How can a small helical protein grip a surface made largely of loops, where greasy side chains lie among charges, polar groups and exposed backbone? This site on an FprA family A-type flavoprotein from an Archaeoglobi archaeon poses that question to a 66-residue minibinder, which must compensate for the water it displaces.

Target sequence: MRVLIAYDSVSGNTEKIAEILQESLRNLGMEVILRRAKEVTAEEIEESDALLIGTPTHNRSPTLQIRGLLKRMEGLKLSGKPGASFGSFGWSGEAPWLVRNAMKALKMNVMEESLRIKREPSEEDIEECRKFAEKFVEFVKN

Starting binder: HLTPEDQKIVDEQLAIIRAEAEKRGFSEEQWAVMVFTHYEAVADQLAAGGKIDDEFLKHFLEDYFS

Predicted structure:
Amino acid sequence: MRVLIAYDSVSGNTEKIAEILQESLRNLGMEVILRRAKEVTAEEIEESDALLIGTPTHNRSPTLQIRGLLKRMEGLKLSGKPGASFGSFGWSGEAPWLVRNAMKALKMNVMEESLRIKREPSEEDIEECRKFAEKFVEFVKN
Amino acid sequence: HLTPEDQKIVDEQLAIIRAEAEKRGFSEEQWAVMVFTHYEAVADQLAAGGKIDDEFLKHFLEDYFS
């Protein structure tokens, strides 16, 4: 079972979360492909069994790169595909919820919980990432 | 559609933001994205009746580098 993690990151914090999720999902037996949003292809998205999208929150929104990815996804066959969102934030942290809602609008099967980490992941935050990965694997398998 | 007064404030804020971007080694593409995002934030703030003051800039930077 292949999980695609597509993300954008400016300070590296969302990238750190993505790397922790990649390791956690691999330890749970998943094949994981990690891609920056500007580098992910339509074929990679459609061929994945599940999709995680990561973004920091900039001006209460996803980054421009993630907004562009979501726009490109509008033309793809994604109905029923499992998905979830994650990201770092400094002030407000709304972007993962907006990404979740966008994936729902694309008729994906989206886990309601988004992973939101304030700034750089602490040791407690790393454990939260692992728990999120476990929940996502359970969601994808059911 | 910024007033001349607001454009002056934006120019001053962009200078501060440029210095922060340079410290982090931003490419010209990354800088262009940051400038666009700042203009979006300014437009949204003004439309909501808010001020583009030092607190606005502080929150913008806290988000952008989180």

Nothing here is measured in a lab; the structures and the outcomes are all computed predictions. Each mutant is made from, and compared with, the working design, meaning the best binder so far. Every swap is in the binder, and target residues are marked as such.

Problem. What follows from swapping E to F at position 40, in helix 2?

Solution. Predicted affinity falls. E40 forms a salt bridge with target R67, and the mutant cannot be placed reliably on the target. An aromatic ring is probably a poor substitute for that charge pair. E40 stays.

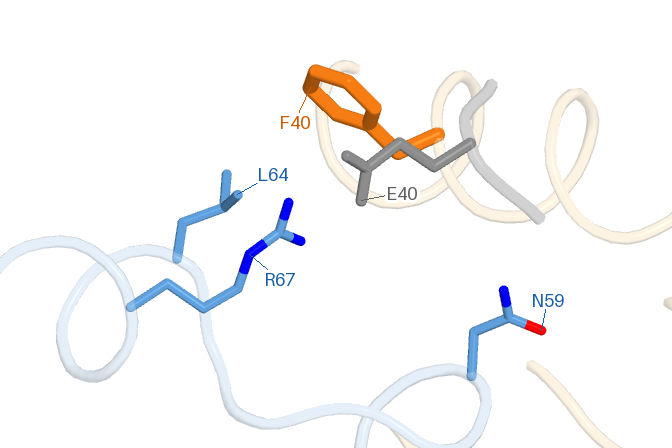
E to F at position 40, with the old side chain gray, the new one orange, and target N59, L64 and R67 blue. These views use one predicted model apiece and draw its polar contacts as dashes; some don't hold up in repeat predictions, and the text doesn't count them.

Problem. A mutant combines A to V at position 15, in helix 1, with T to I at position 37, in helix 2. How does it fare?

Solution. It scores below the working design and is dropped. A15 has no lasting contact with the target, while T37 grazes target H58. Both swaps add hydrophobic bulk, but the mutant's binding mode is uncertain, and this pair cannot tell us which is responsible.

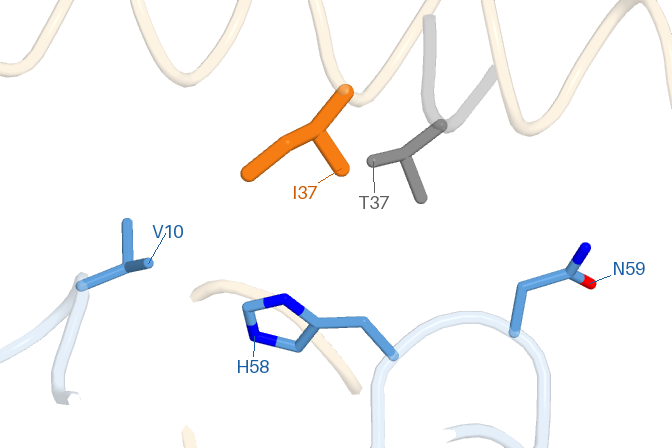
T to I at position 37, with target V10, H58 and N59.

Problem. What does T to I at position 37 do alone?

Solution. It is predicted to diminish binding, so the valine is not needed for a loss. Isoleucine keeps threonine's branching but lacks its hydroxyl, and no dependable complex emerges. The light contact of T37 with target H58 does not explain why. The starting design stands.

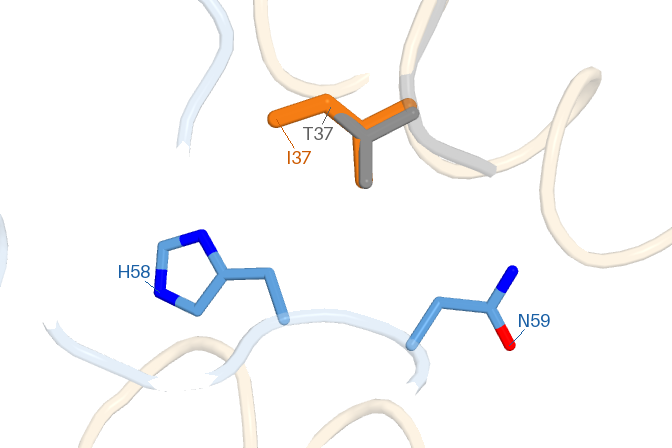
T to I at position 37, beside target H58 and N59.

Problem. In helix 3, what is the effect of Y to N at position 64?

Solution. The predicted effect is negative. Y64 rests against target V10 and H58, and its backbone hydrogen-bonds to that histidine. The mutant has no clear placement, plausibly because a short amide cannot cover the surface that the ring does. Y64 is kept.

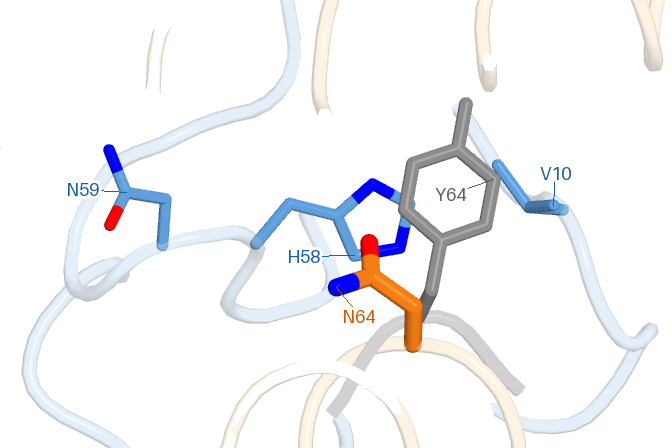
Y to N at position 64, with target V10, H58 and N59.

Problem. Take E to Q at position 40 together with S to G at position 66, the binder's C-terminus. Which way does the prediction move?

Solution. The pair is expected to reduce affinity and is set aside. Glutamine lacks the charge that pairs with target R67. S66 lies against target F89 and hydrogen-bonds to target S88 and the backbone of target G90, an arrangement that glycine might loosen. Either swap could account for the mutant's uncertain placement.

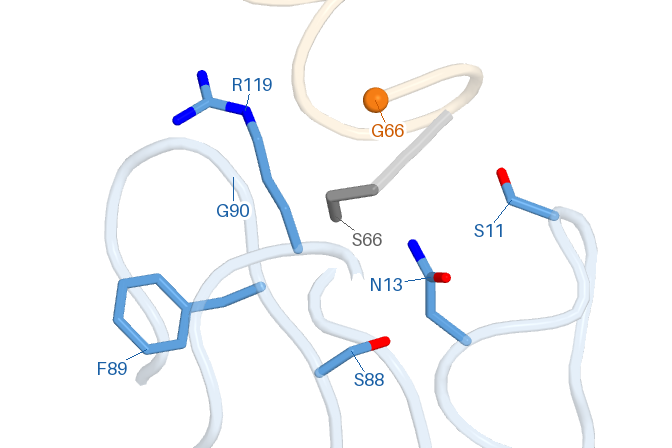
S to G at position 66, overlaid on the earlier design's pose, with target S88, F89 and G90.

Problem. How does helix 2 respond to V to L at position 33 plus T to Q at position 37?

Solution. Predicted affinity drops, and neither swap is kept. V33 sits against target L64, and T37 skims target H58. Longer side chains might crowd this face of the helix, though there is no trustworthy complex in which to check.

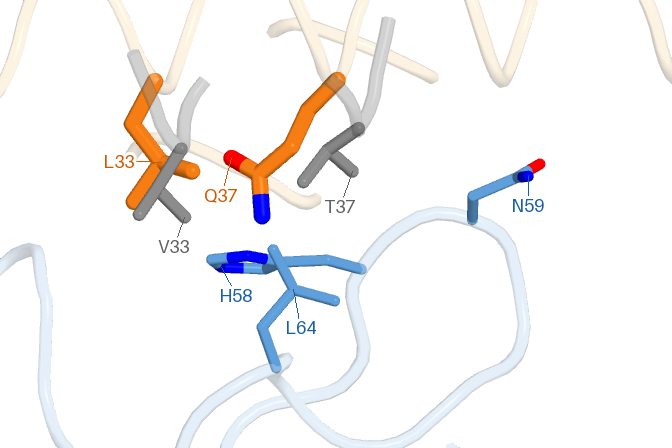
V to L at position 33 and T to Q at position 37, with target H58, N59 and L64.

Problem. What happens with E to G at position 40?

Solution. This mutant scores below the working design, which stays as it is. The salt bridge to target R67 is no longer possible, and the binding mode is unresolved. Glycine can also weaken a helix, but since both a large ring and no side chain lose here, the missing carboxylate is the simpler explanation.

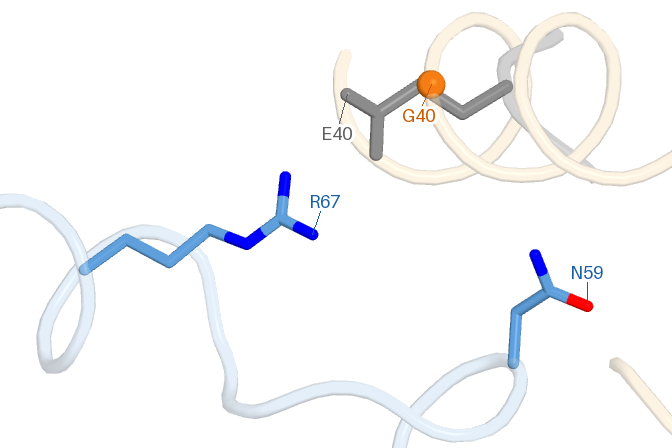
E to G at position 40, with target N59 and R67.

Problem. Consider F to Y at position 26, in the loop before helix 2, and D to E at position 44, within that helix. What is their joint effect?

Solution. They are predicted to diminish binding and are discarded. F26 contacts target V10, and D44 hydrogen-bonds to target N59. The mutant finds no convincing fit; the added hydroxyl may suit the valine poorly, or the longer acid may overshoot its partner.

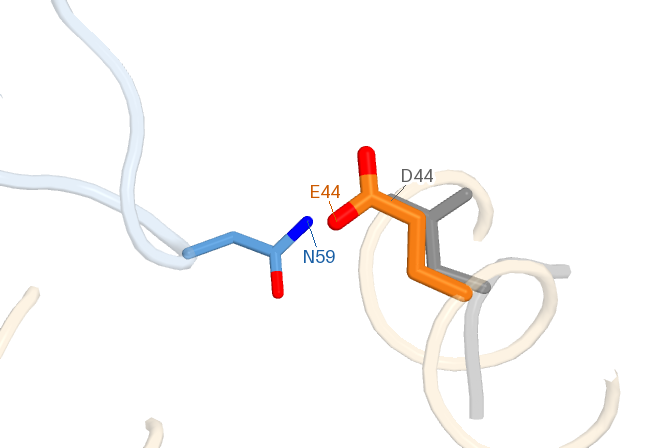
D to E at position 44, with target N59.

Problem. One mutant carries V to D at position 33, T to I at position 37 and S to N at position 66. How does it compare?

Solution. Predicted affinity rises, and this becomes the working design. D33 keeps the contact with target L64, while I37 settles against both target H58 and L64. Position 66 leaves target S88, F89 and G90: its backbone now hydrogen-bonds to target S11 and N13, and the asparagine leans on and hydrogen-bonds to target R119. Elsewhere, E40 gains a hydrogen bond to target N59, while Y64 and F65 lose their backbone bonds to target H58 and S11.

Isoleucine at 37 loses on its own, so its effect seems to depend on its companions. No single swap can take the credit.

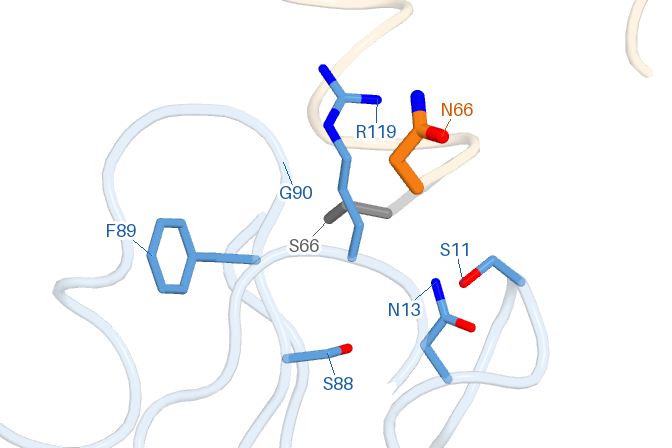
S to N at position 66, with target S11, N13, S88, F89, G90 and R119.

Problem. What comes of D to W at position 33, I to R at position 37 and, in helix 3, H to L at position 59?

Solution. Predicted affinity falls sharply, and none is retained. D33 and I37 cover target L64, I37 also meets target H58, and binder H59 lies against target W91. The mutant cannot be positioned with confidence. A bulky ring and a positive charge may disrupt the first patch, or leucine may fit the second poorly.

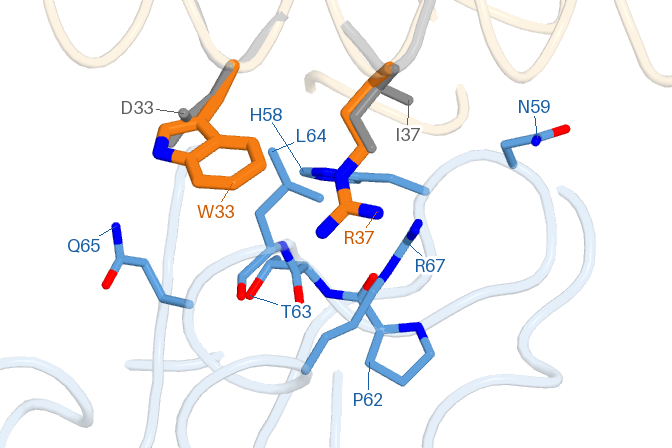
D to W at position 33 and I to R at position 37, overlaid on the earlier design's pose, with target H58, L64 and R67.

Problem. Two neighbours in helix 3 change, D to A at position 63 and Y to I at position 64. What is the result?

Solution. The predicted effect is negative, so both are reverted. D63 hydrogen-bonds to the backbone of target W91, whereas alanine only brushes target T57, H58 and G90. Isoleucine keeps the tyrosine's contact with target H58 but misses target V10.

The binder appears to shift. D33 and I37 leave target L64, and F26 moves from target V10 to S11. A new salt bridge from E29 to target K38 and a hydrogen bond from Q30 to the backbone of target V10 apparently do not repay the losses.

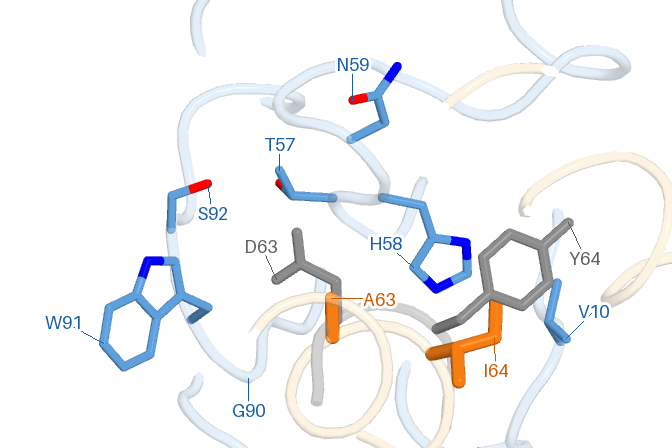
D to A at position 63 and Y to I at position 64, with target V10, H58, G90 and W91.

Problem. What about E to S at position 29 with E to Q at position 40, both in helix 2?

Solution. The mutant scores far below the working design and is dropped. E29 only skirts target K38 and Q65, but E40 engages both target N59 and R67. Glutamine can hydrogen-bond yet cannot form a salt bridge, making it the likelier cause, although the swaps are not separated and the complex is poorly defined.

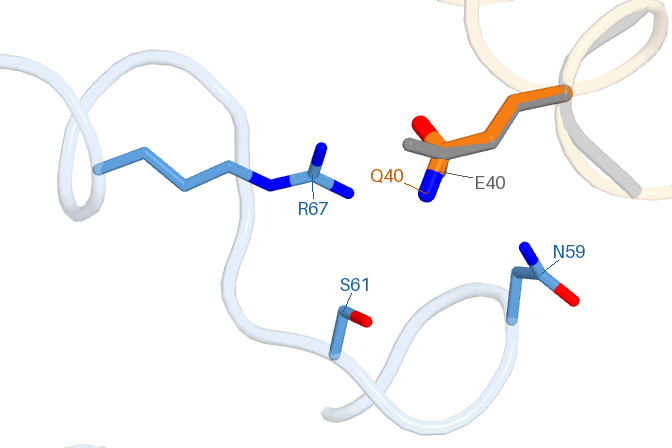
E to Q at position 40, overlaid on the earlier design's pose, with target N59, S61 and R67.

Problem. How do E to V at position 62, in helix 3, and N to Q at position 66 play out?

Solution. Together they are expected to reduce affinity, and neither is kept. Valine fits against target G90 and W91, which E62 touches only lightly. However, Q66 retains just the backbone bond to target N13, losing target S11 and R119, and E40 loses its bond to target N59. The polar losses seem to outweigh the added packing.

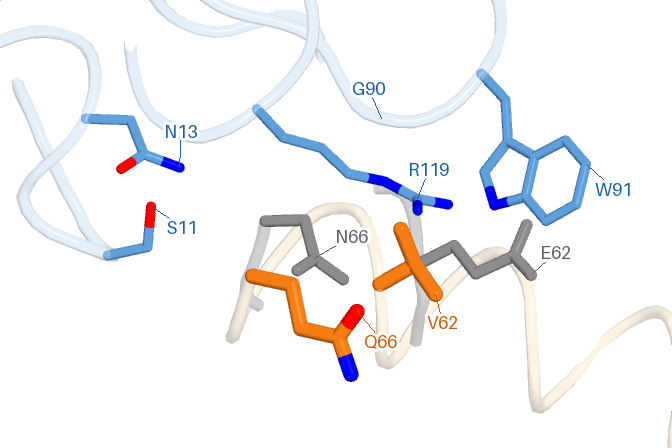
N to Q at position 66 and E to V at position 62, with target S11, N13, G90, W91 and R119.

Problem. What does E to L at position 40 do?

Solution. It is predicted to diminish binding greatly. Leucine suits a helix, but its side chain can neither hydrogen-bond to target N59 nor pair with target R67, and no reliable binding mode remains. This again points to a need for the carboxylate, so E40 stays.

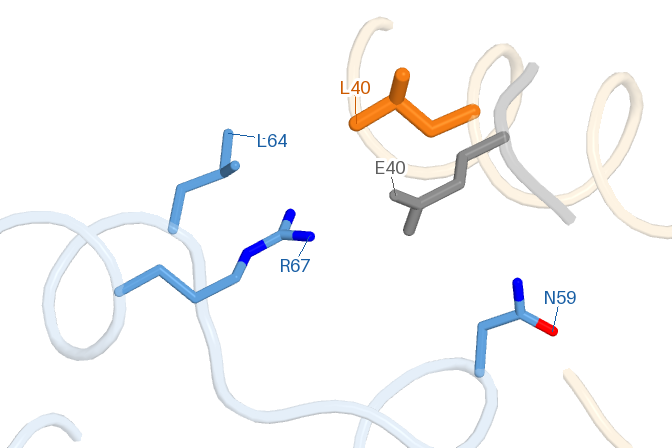
E to L at position 40, with target N59, L64 and R67.

Problem. Combine F to M at position 26, E to L at position 29 and E to N at position 62. Where does this mutant land?

Solution. It scores far below the working design and is discarded. It gives up the ring that meets target V10 and two peripheral acids, E29 near target K38 and E62 near target R119. Poorer packing or weaker electrostatic attraction could contribute, but its placement is too doubtful to say.

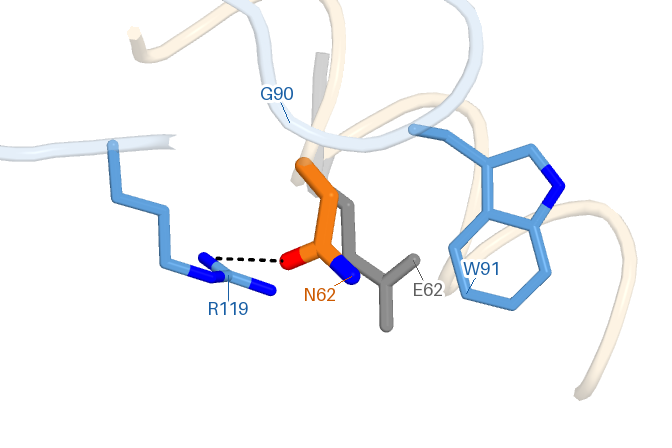
E to N at position 62, with target G90, W91 and R119.

Problem. What is predicted for D to W at position 44 alongside D to S at position 63?

Solution. The predicted effect is strongly negative, so both aspartates remain. D44 hydrogen-bonds to target N59, and D63 to the backbone of target W91. Tryptophan may be too bulky and serine too short to stand in for them, though the mutant yields no credible complex to confirm either idea.

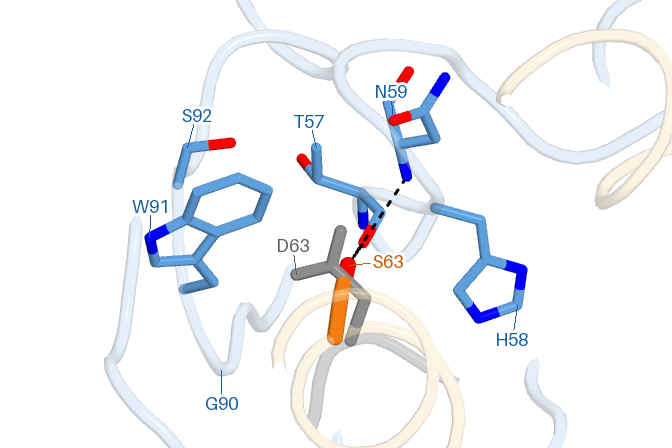
D to S at position 63, with target G90, W91 and S92.

Problem. How does a mutant fare with F to W at position 26, I to M at position 37 and Y to N at position 64?

Solution. Predicted affinity falls steeply, leaving the working design unchanged. Between them, the three original residues cover target V10, H58 and L64, and with all three reshaped the binder has no settled position. Asparagine at 64 is a suspect, given its earlier loss alone, but the others may share the blame.

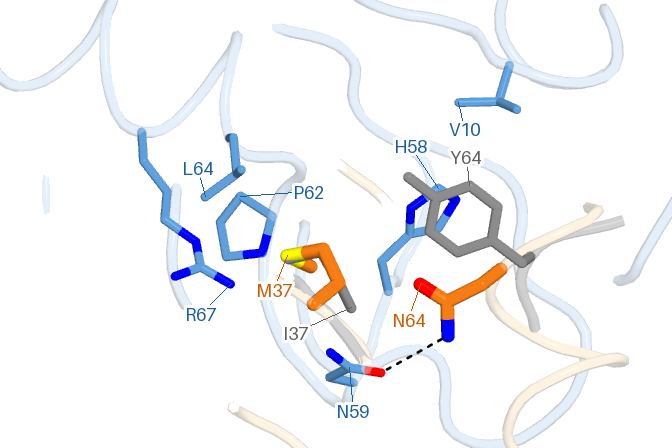
I to M at position 37 and Y to N at position 64, with target V10, H58 and L64.

Problem. What does A to V at position 15 do by itself?

Solution. It is expected to enhance affinity and joins the working design. Neither residue makes a steady contact with the target from helix 1. Yet N66 trades its backbone bonds to target S11 and N13 for a side-chain bond to target N13 and a backbone bond to target S88. Valine may adjust the binder's own packing; direct contacts do not explain the gain. Its earlier loss came in a different background and alongside a swap that also lost alone.

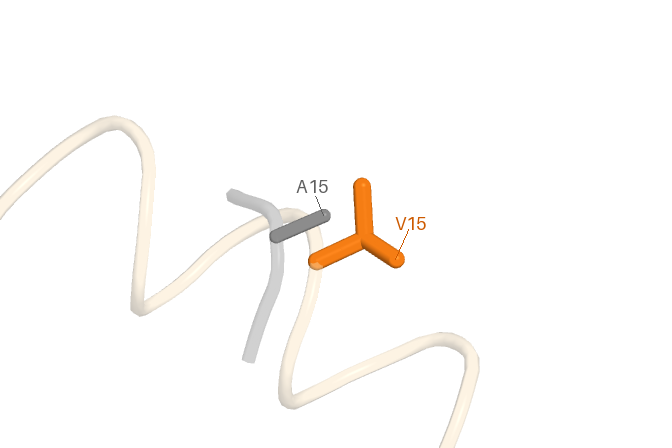
A to V at position 15, with no target residue near enough to draw.

Problem. What follows from I to A at position 17, in helix 1, with Y to K at position 39, in helix 2?

Solution. The pair is predicted to boost binding, and both swaps are carried forward. Neither position steadily touches the target before or after, although N66 regains a backbone bond to target N13. The effect is presumably indirect, perhaps through helix packing or overall charge, and cannot be assigned to either swap.

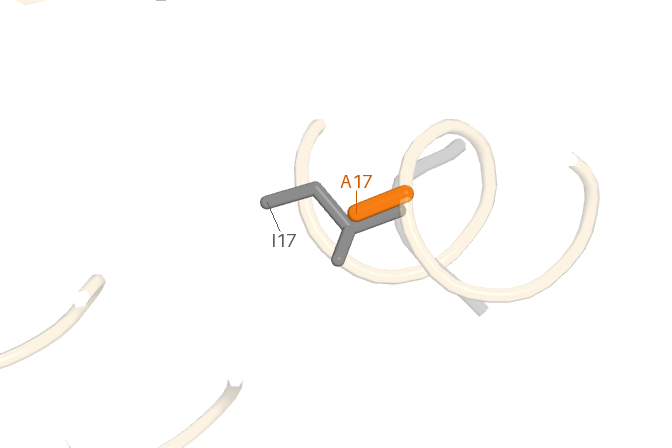
I to A at position 17, with no target residue close enough to show.

That last mutant is the best design overall, with a confidently modelled interface and a predicted affinity far above that of the start.

Final binder: HLTPEDQKIVDEQLVIARAEAEKRGFSEEQWADMVFIHKEAVADQLAAGGKIDDEFLKHFLEDYFN

It carries A to V at position 15, I to A at position 17, V to D at position 33, T to I at position 37, Y to K at position 39 and S to N at position 66.

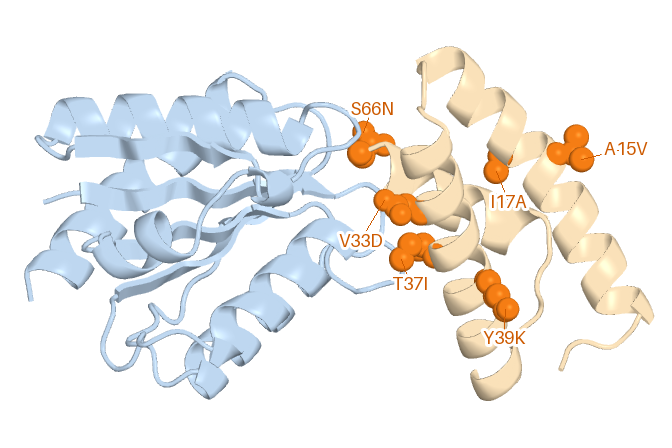
The final complex, with the target pale blue, the binder pale orange and the side chains that differ from the start as orange spheres.

For this target, the predictions favor snug hydrophobic packing bordered by well-placed polar groups. Aromatic F26 and Y64 cover target V10, Y64 and I37 meet target H58, and D33, F36 and I37 surround target L64. The clearest preference is for glutamate at 40, which pairs with target R67 and joins A41 and D44 around target N59. In helix 3, binder H59 rests on target W91, D63 hydrogen-bonds to target W91 and S92, and E62 forms a salt bridge with target R119. A compact amide at 66 ties the tail to target N13, with its backbone reaching target S88.

The predictions disfavor removing the charge at 40 or replacing the ring at 64 with a small polar group. Less certainly, since these swaps come only in combinations, they also disfavor replacing F26, enlarging 44 or 66, and removing the acids at 29, 62 or 63. They favor D33, I37 and N66 as a set, and they suggest that positions away from the interface can help as well.